The target is a bacterial DUF2442 domain-containing protein, possibly a single domain of it.

Target sequence: MLHLIDAKYVSDYRIWVSFDDGSDGVVNLSNLLKGPIFEPLKEFDQFKAFTVDPELETVVWSNGADLAPEFLKAHLEPNH

Starting nanobody (VHH), numbered sequentially along the chain: QVQLQESGGGLVQPGGSLRLSCAASGDISSFYLSGWYRQSPGKQRELVATIITTANGDHVYSVKGRFTISRENAKNAWYLQMNSLKPEDTGVYYCHAADESLGESWGQGTQVTVSS

Predicted complex (target, then binder):
Amino acid sequence: MLHLIDAKYVSDYRIWVSFDDGSDGVVNLSNLLKGPIFEPLKEFDQFKAFTVDPELETVVWSNGADLAPEFLKAHLEPNH
Amino acid sequence: QVQLQESGGGLVQPGGSLRLSCAASGDISSFYLSGWYRQSPGKQRELVATIITTANGDHVYSVKGRFTISRENAKNAWYLQMNSLKPEDTGVYYCHAADESLGESWGQGTQVTVSS
């Protein structure tokens, strides 16, 4: 089971994430914030207000939105 | 807020190299992100390179292809080495930083032109 270890705001709608399998990278969420719970996160002050929840072991925003670690890993930006 | 200033841009032939420098006005040792973006006319800014300091103190480097990034805390600076430049690398290059307490900072940009 994949768990998120760390997350940092990068810029715009980008966050950097790292996982317990040793992988890491940047996810650009600008086109992935879809649906009623994610719409408020298009405001940058809301978007930046995330934490890594110690029980869910993933990123959680202040409004209760979260994204699964597998979803984040599947959308990591390539380094090429 | 720390101020950032880019230097080292200019006109270069395809296949050439440039080294960009980002000078910070203060101590950068607490920055968890040091990076470079570029923006071509009519396009959104794209991420070119980052150095990220993880929660456990490790440094993670991420760069596009032909480029490398380095950081010198003692000089309050970080660098983008660009090799084998192509016309599509033309754009304004911005340095960027983030700190847990101070937030993010951007430079004013330096023009890189790779002429055919």

Every structure and binding outcome here is a computed prediction, not a measurement.

In the binder's CDR1, Y32 rests against the target's K8 and Y9 and hydrogen-bonds to the Y9 backbone, while L33 meets the target's V10. Are the mutations Y32->I and L33->I together predicted to be enhancing, neutral or detrimental? Detrimental. The candidate has no reliable docked position. Losing the tyrosine's broad ring may matter, but this pair cannot separate the two mutations.

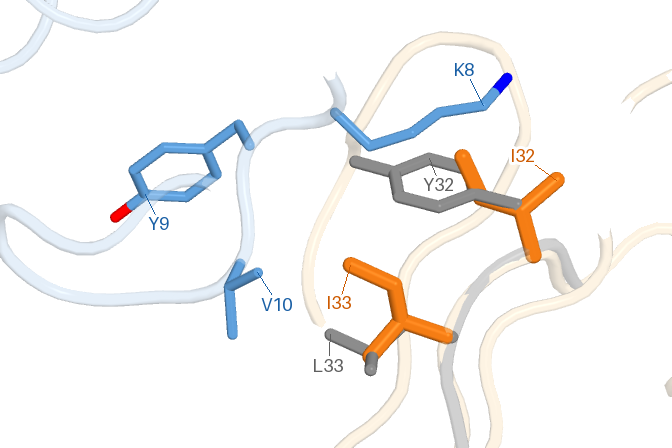
Y32->I and L33->I overlaid on the parent's pose near the target's K8, Y9 and V10, with old side chains gray, new ones orange and target residues blue. The close-ups each come from a single predicted structure, whose polar contacts are dashed; the discussion ignores those that don't recur across predictions.

The binder's E100, in CDR3, forms a salt bridge with the target's K8. Should we expect E100->Y to leave binding intact, or change it? Change it, for the worse, with no dependable complex predicted. Tyrosine lacks the negative charge, which this starting design may need to hold its position.

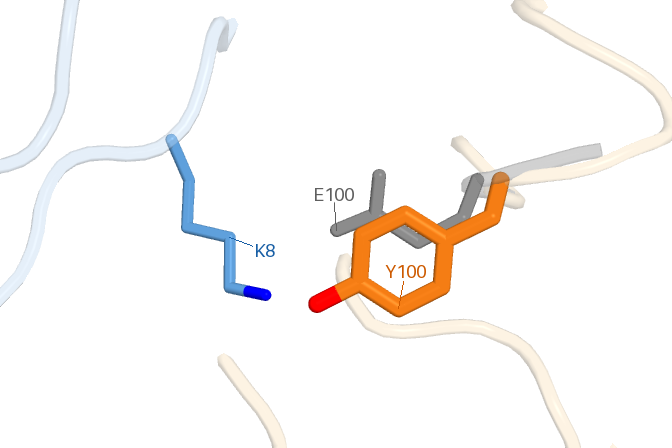
E100->Y overlaid on the parent's pose beside the target's K8.

The binder's I52, in CDR2, lies against the target's W16, and its H96, in CDR3, against the target's S11. What are I52->W and H96->K likely to do to predicted binding? Likely diminish it. The candidate cannot be placed with confidence. Tryptophan may be too bulky, or lysine's charge hard to accommodate, or both.

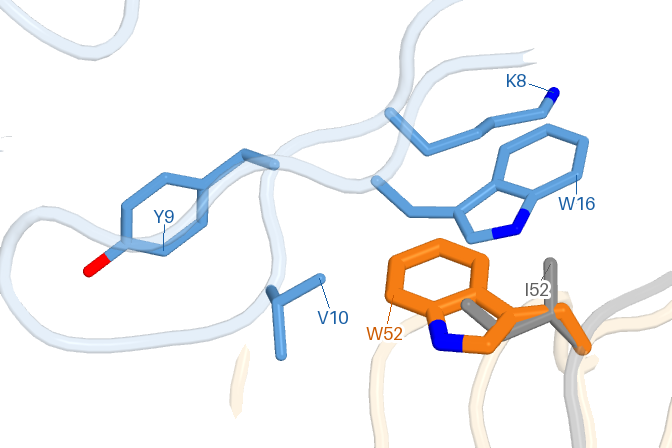
I52->W overlaid on the parent's pose near the target's K8, V10 and W16.

Take the binder's H96 alone, again next to the target's S11. How would you classify the computed effect of H96->N on affinity? Detrimental. No convincing arrangement emerges. Asparagine is polar but smaller and has no ring, so histidine's shape may help seat the starting design.

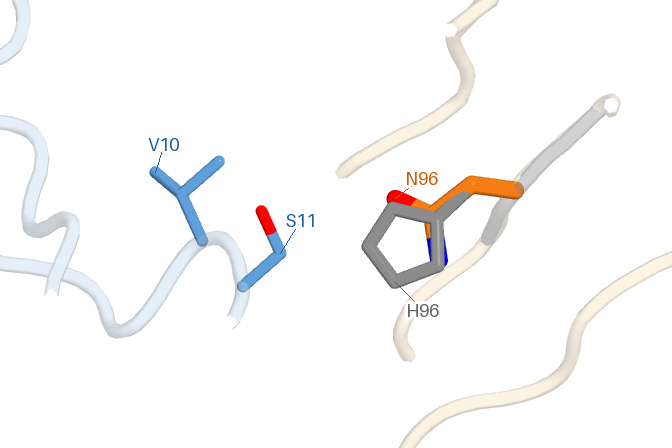
H96->N overlaid on the parent's pose near the target's V10 and S11.

Return to the binder's E100 and its salt bridge with the target's K8. Should we expect binding to survive E100->R unchanged? No, it is predicted to worsen, and the docking is again uncertain. The mutation puts a positive charge opposite a lysine, plausibly turning attraction into repulsion.

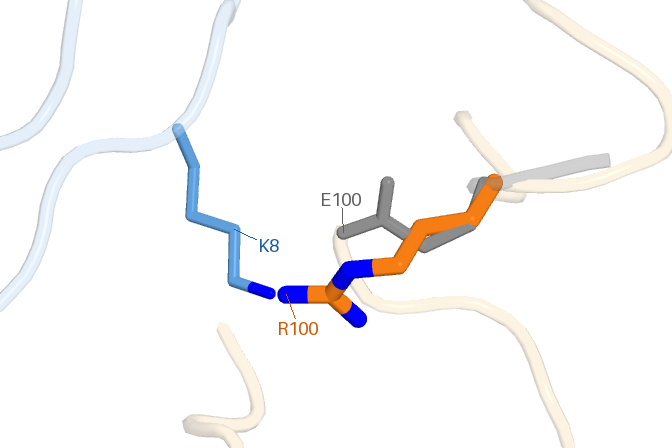
E100->R overlaid on the parent's pose beside the target's K8.

The binder's N56, in CDR2, has no lasting contact with the target. What is N56->R likely to do to binding? Likely enhance it, and the predicted gain is large. R56 only grazes the target's I5, but the whole nanobody shifts. Its H59 now meets the target's W16, its Y61 meets the target's V26, and its V60 backbone hydrogen-bonds to the target's N79.

The binder gives up the R45 salt bridge to the target's D12, the L47 contact with the target's V26 and the A55 backbone bond to the target's D6. The benefit seems to come from the new seating, though arginine's own contact does not explain the move. This candidate becomes the parent sequence.

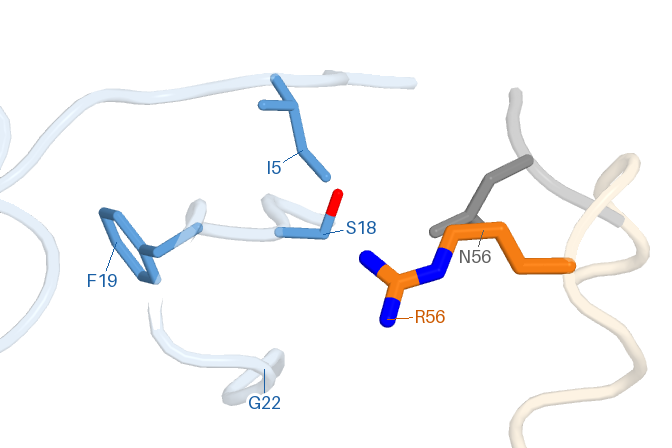
N56->R, with the old binder overlaid on the new pose, near the target's I5, S18, F19 and G22.

The binder's S34, in CDR1, makes no consistent contact with the target. Is S34->N enhancing, neutral or detrimental for predicted affinity? Neutral. N34 does not engage the target either, which probably explains the tolerance. Elsewhere, the binder's R45 regains the target's D12, and its Y61 trades a hydrogen bond to the target's E77 for one to the P78 backbone. The parent sequence stays.

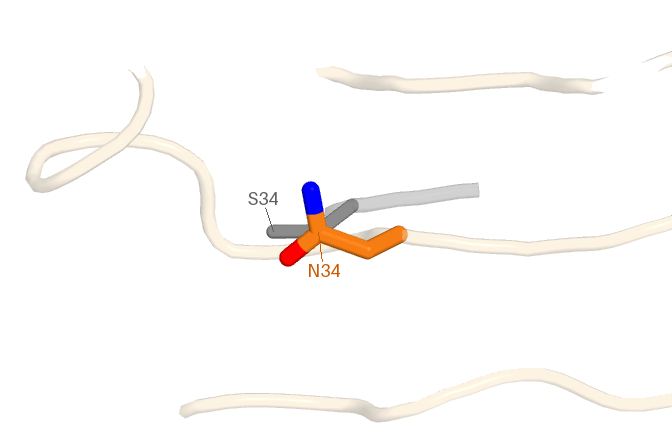
S34->N, with no target residue near enough to draw.

The binder's Y32 leans on the target's K8 and bonds to the Y9 backbone, while its T54, in CDR2, touches the target's W16. Should we expect Y32->K with T54->R to leave binding intact? No, the prediction is far worse, with no trustworthy placement. The pair removes an aromatic ring and adds long, positive side chains near the target's K8. Repulsion and crowding are both plausible, and neither mutation can be singled out.

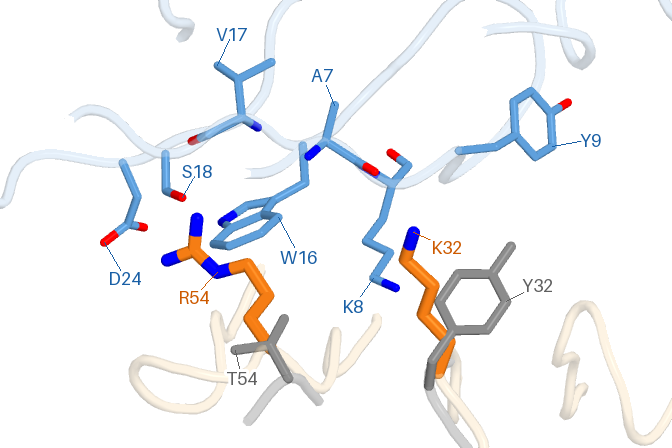
Y32->K and T54->R overlaid on the parent's pose near the target's K8, Y9, W16 and D24.

The binder's T50, in CDR2, just brushes the target's V10, and its E100 still pairs with the target's K8. What are T50->M and E100->Y likely to do to predicted binding? Likely nothing. M50 reaches the target's V10 and W16, and Y100 hydrogen-bonds to the target's K8. E100->Y was harmful in the starting design, so either methionine's nonpolar contact compensates or the newer pose depends less on the salt bridge. Neither mutation is kept.

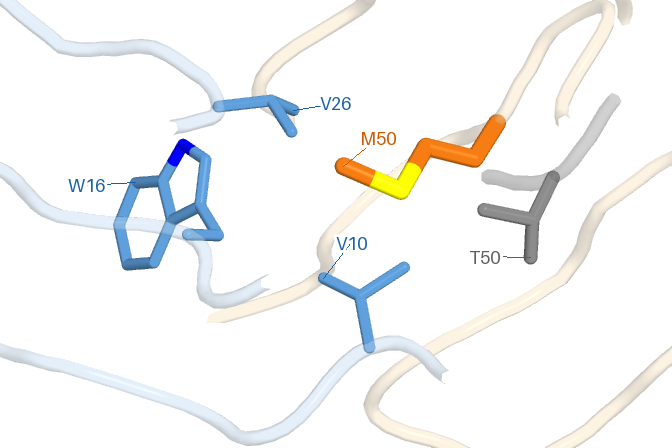
T50->M near the target's V10, W16 and V26.

The binder's R56 makes only glancing contact with the target's I5. How would you classify R56->Y for modelled affinity? Neutral. Y56 settles more fully against the target's I5, without a clear gain. Positive charge therefore appears unnecessary here, and another large side chain can serve. The parent sequence keeps R56.

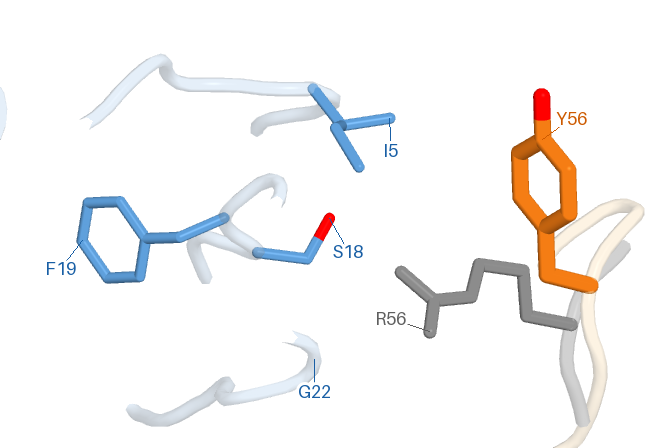
R56->Y near the target's I5, S18, F19 and G22.

The binder's L33 sits against the target's V10. Should we expect L33->I alone to leave binding intact, or change it? Leave it intact, according to the prediction. I33 keeps the contact, as one might expect of a hydrophobic residue of equal size. That casts suspicion on Y32->I in the first candidate, although the parent sequence was different then. L33 is retained.

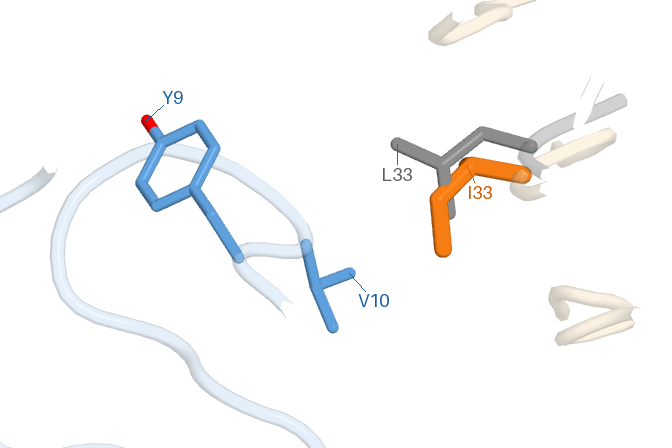
L33->I beside the target's Y9 and V10.

The binder's S30, in CDR1, has no persistent partner on the target, while its T54 touches the target's W16. What are S30->K and T54->S likely to do to predicted binding? Likely enhance it. K30 stays clear of the target, S54 still meets the target's W16, and the binder's L102, in CDR3, gains contact with the target's K48. Dropping threonine's methyl group might ease the fit, but the contacts do not show which mutation helps. Both enter the parent sequence.

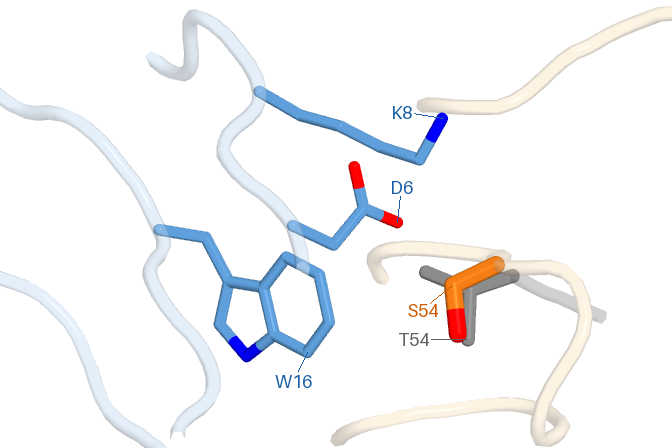
T54->S near the target's D6, K8 and W16.

Consider the binder's T50 again, lightly touching the target's V10. Is T50->S predicted to be enhancing, neutral or detrimental? Detrimental. S50 no longer holds that contact. The binder's L47 also leaves the target's S11 and its Y61 leaves the target's R14, despite new contacts with the target's N79 and H80. Since methionine was tolerated in an earlier pair, position 50 seems to need some nonpolar bulk.

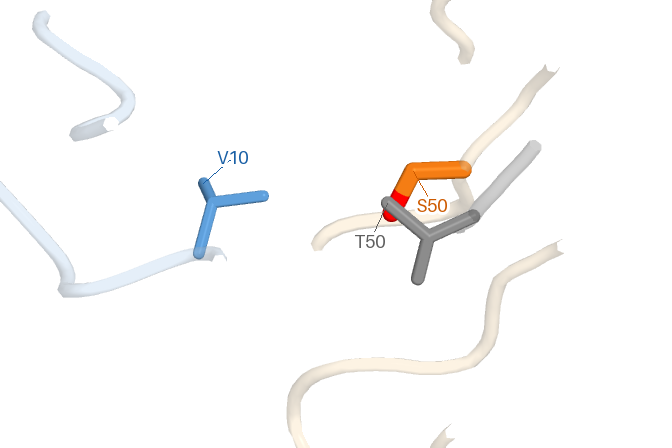
T50->S beside the target's V10.

The binder's T50 skims the target's V10, and its R56 skims the target's I5 and F19. Should we expect T50->S with R56->G to change binding? Yes, for the worse in the prediction. Neither new residue keeps hold of the target, and the binder's Y61 again loses the target's R14. T50->S is harmful by itself, so glycine's share is unclear.

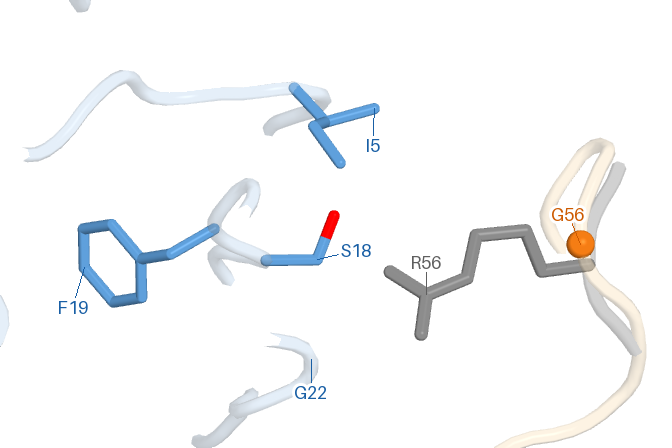
R56->G near the target's I5, S18, F19 and G22.

The binder's L33 contacts the target's V10, and its L102 contacts the target's K48. What are L33->T and L102->W likely to do to computed binding? Likely diminish it. T33 hardly reaches the target's V10, while W102 stays against the target's K48. The binder also loses its I52 contact with the target's K8 and its Y61 hydrogen bond to the target's R14. Smaller, more polar threonine may cover valine poorly, though tryptophan's bulk could contribute too.

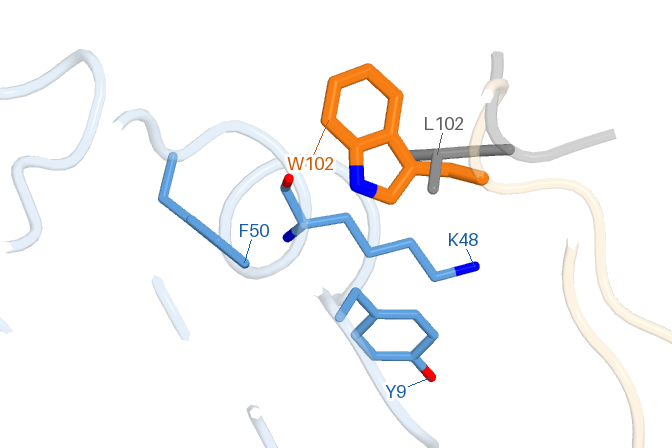
L102->W near the target's Y9, K48 and F50.

The binder's R56 lightly touches the target's I5 and F19, and its L102 rests on the target's K48. How would you classify R56->Y with L102->Y for predicted affinity? Neutral. Y56 lies against the target's I5, while Y102 meets the target's Y9 and K48 and hydrogen-bonds to the K48 backbone. These exchanges appear to be tolerated, but added contacts need not mean a better design. The parent sequence stays.

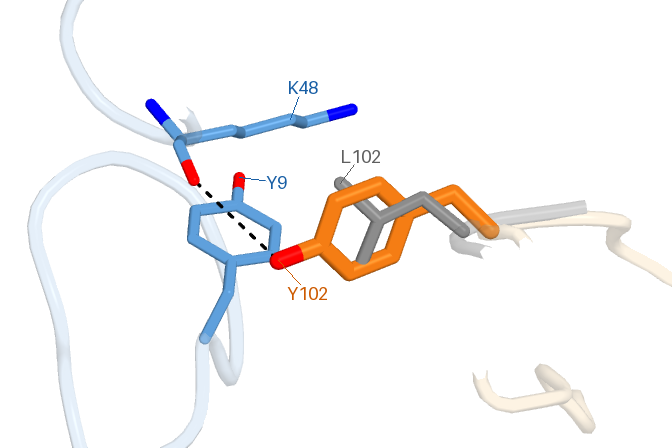
L102->Y beside the target's Y9 and K48.

The best design overall carries S30->K, T54->S and N56->R. It is predicted to bind far better than the starting nanobody, with a confidently modelled interface.

Final sequence: QVQLQESGGGLVQPGGSLRLSCAASGDISKFYLSGWYRQSPGKQRELVATIITSARGDHVYSVKGRFTISRENAKNAWYLQMNSLKPEDTGVYYCHAADESLGESWGQGTQVTVSS

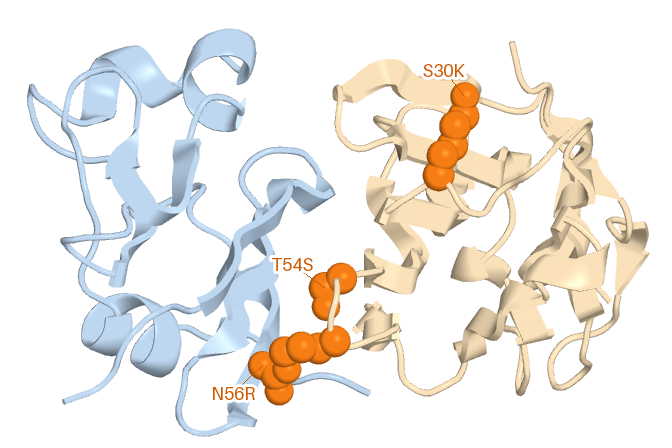
The whole final complex, with the target pale blue, the binder pale orange and side chains that differ from the start as orange spheres.

The predictions favor a binder that covers the target's strand from K8 to S11 and the nearby W16. Along that strand, they favor tyrosine at binder position 32 against K8 and Y9, leucine or isoleucine at 33 against V10, and some nonpolar bulk at 50. The binder's Y37 and L47 meet the target's S11. Glutamate at 100 complements the target's K8, although tyrosine is tolerated alongside M50.

The target's W16 is covered by the binder's I52, small S54 and H59, which also hydrogen-bonds to the target's D24. The framework contributes as well: the binder's Y61 engages the target's R14, V26 and E77, and the backbones of binder residues 60 and 62 bond to the target's N79. At the edges, the predictions favor arginine or tyrosine at 56 near the target's I5, and leucine or tyrosine at 102 against the target's K48.

They argue against serine at 50 and, at least in the starting design, arginine at 100 or asparagine at 96. Replacing Y32, enlarging I52, placing arginine at 54 and combining T33 with W102 also look risky, though that evidence comes only from paired mutations.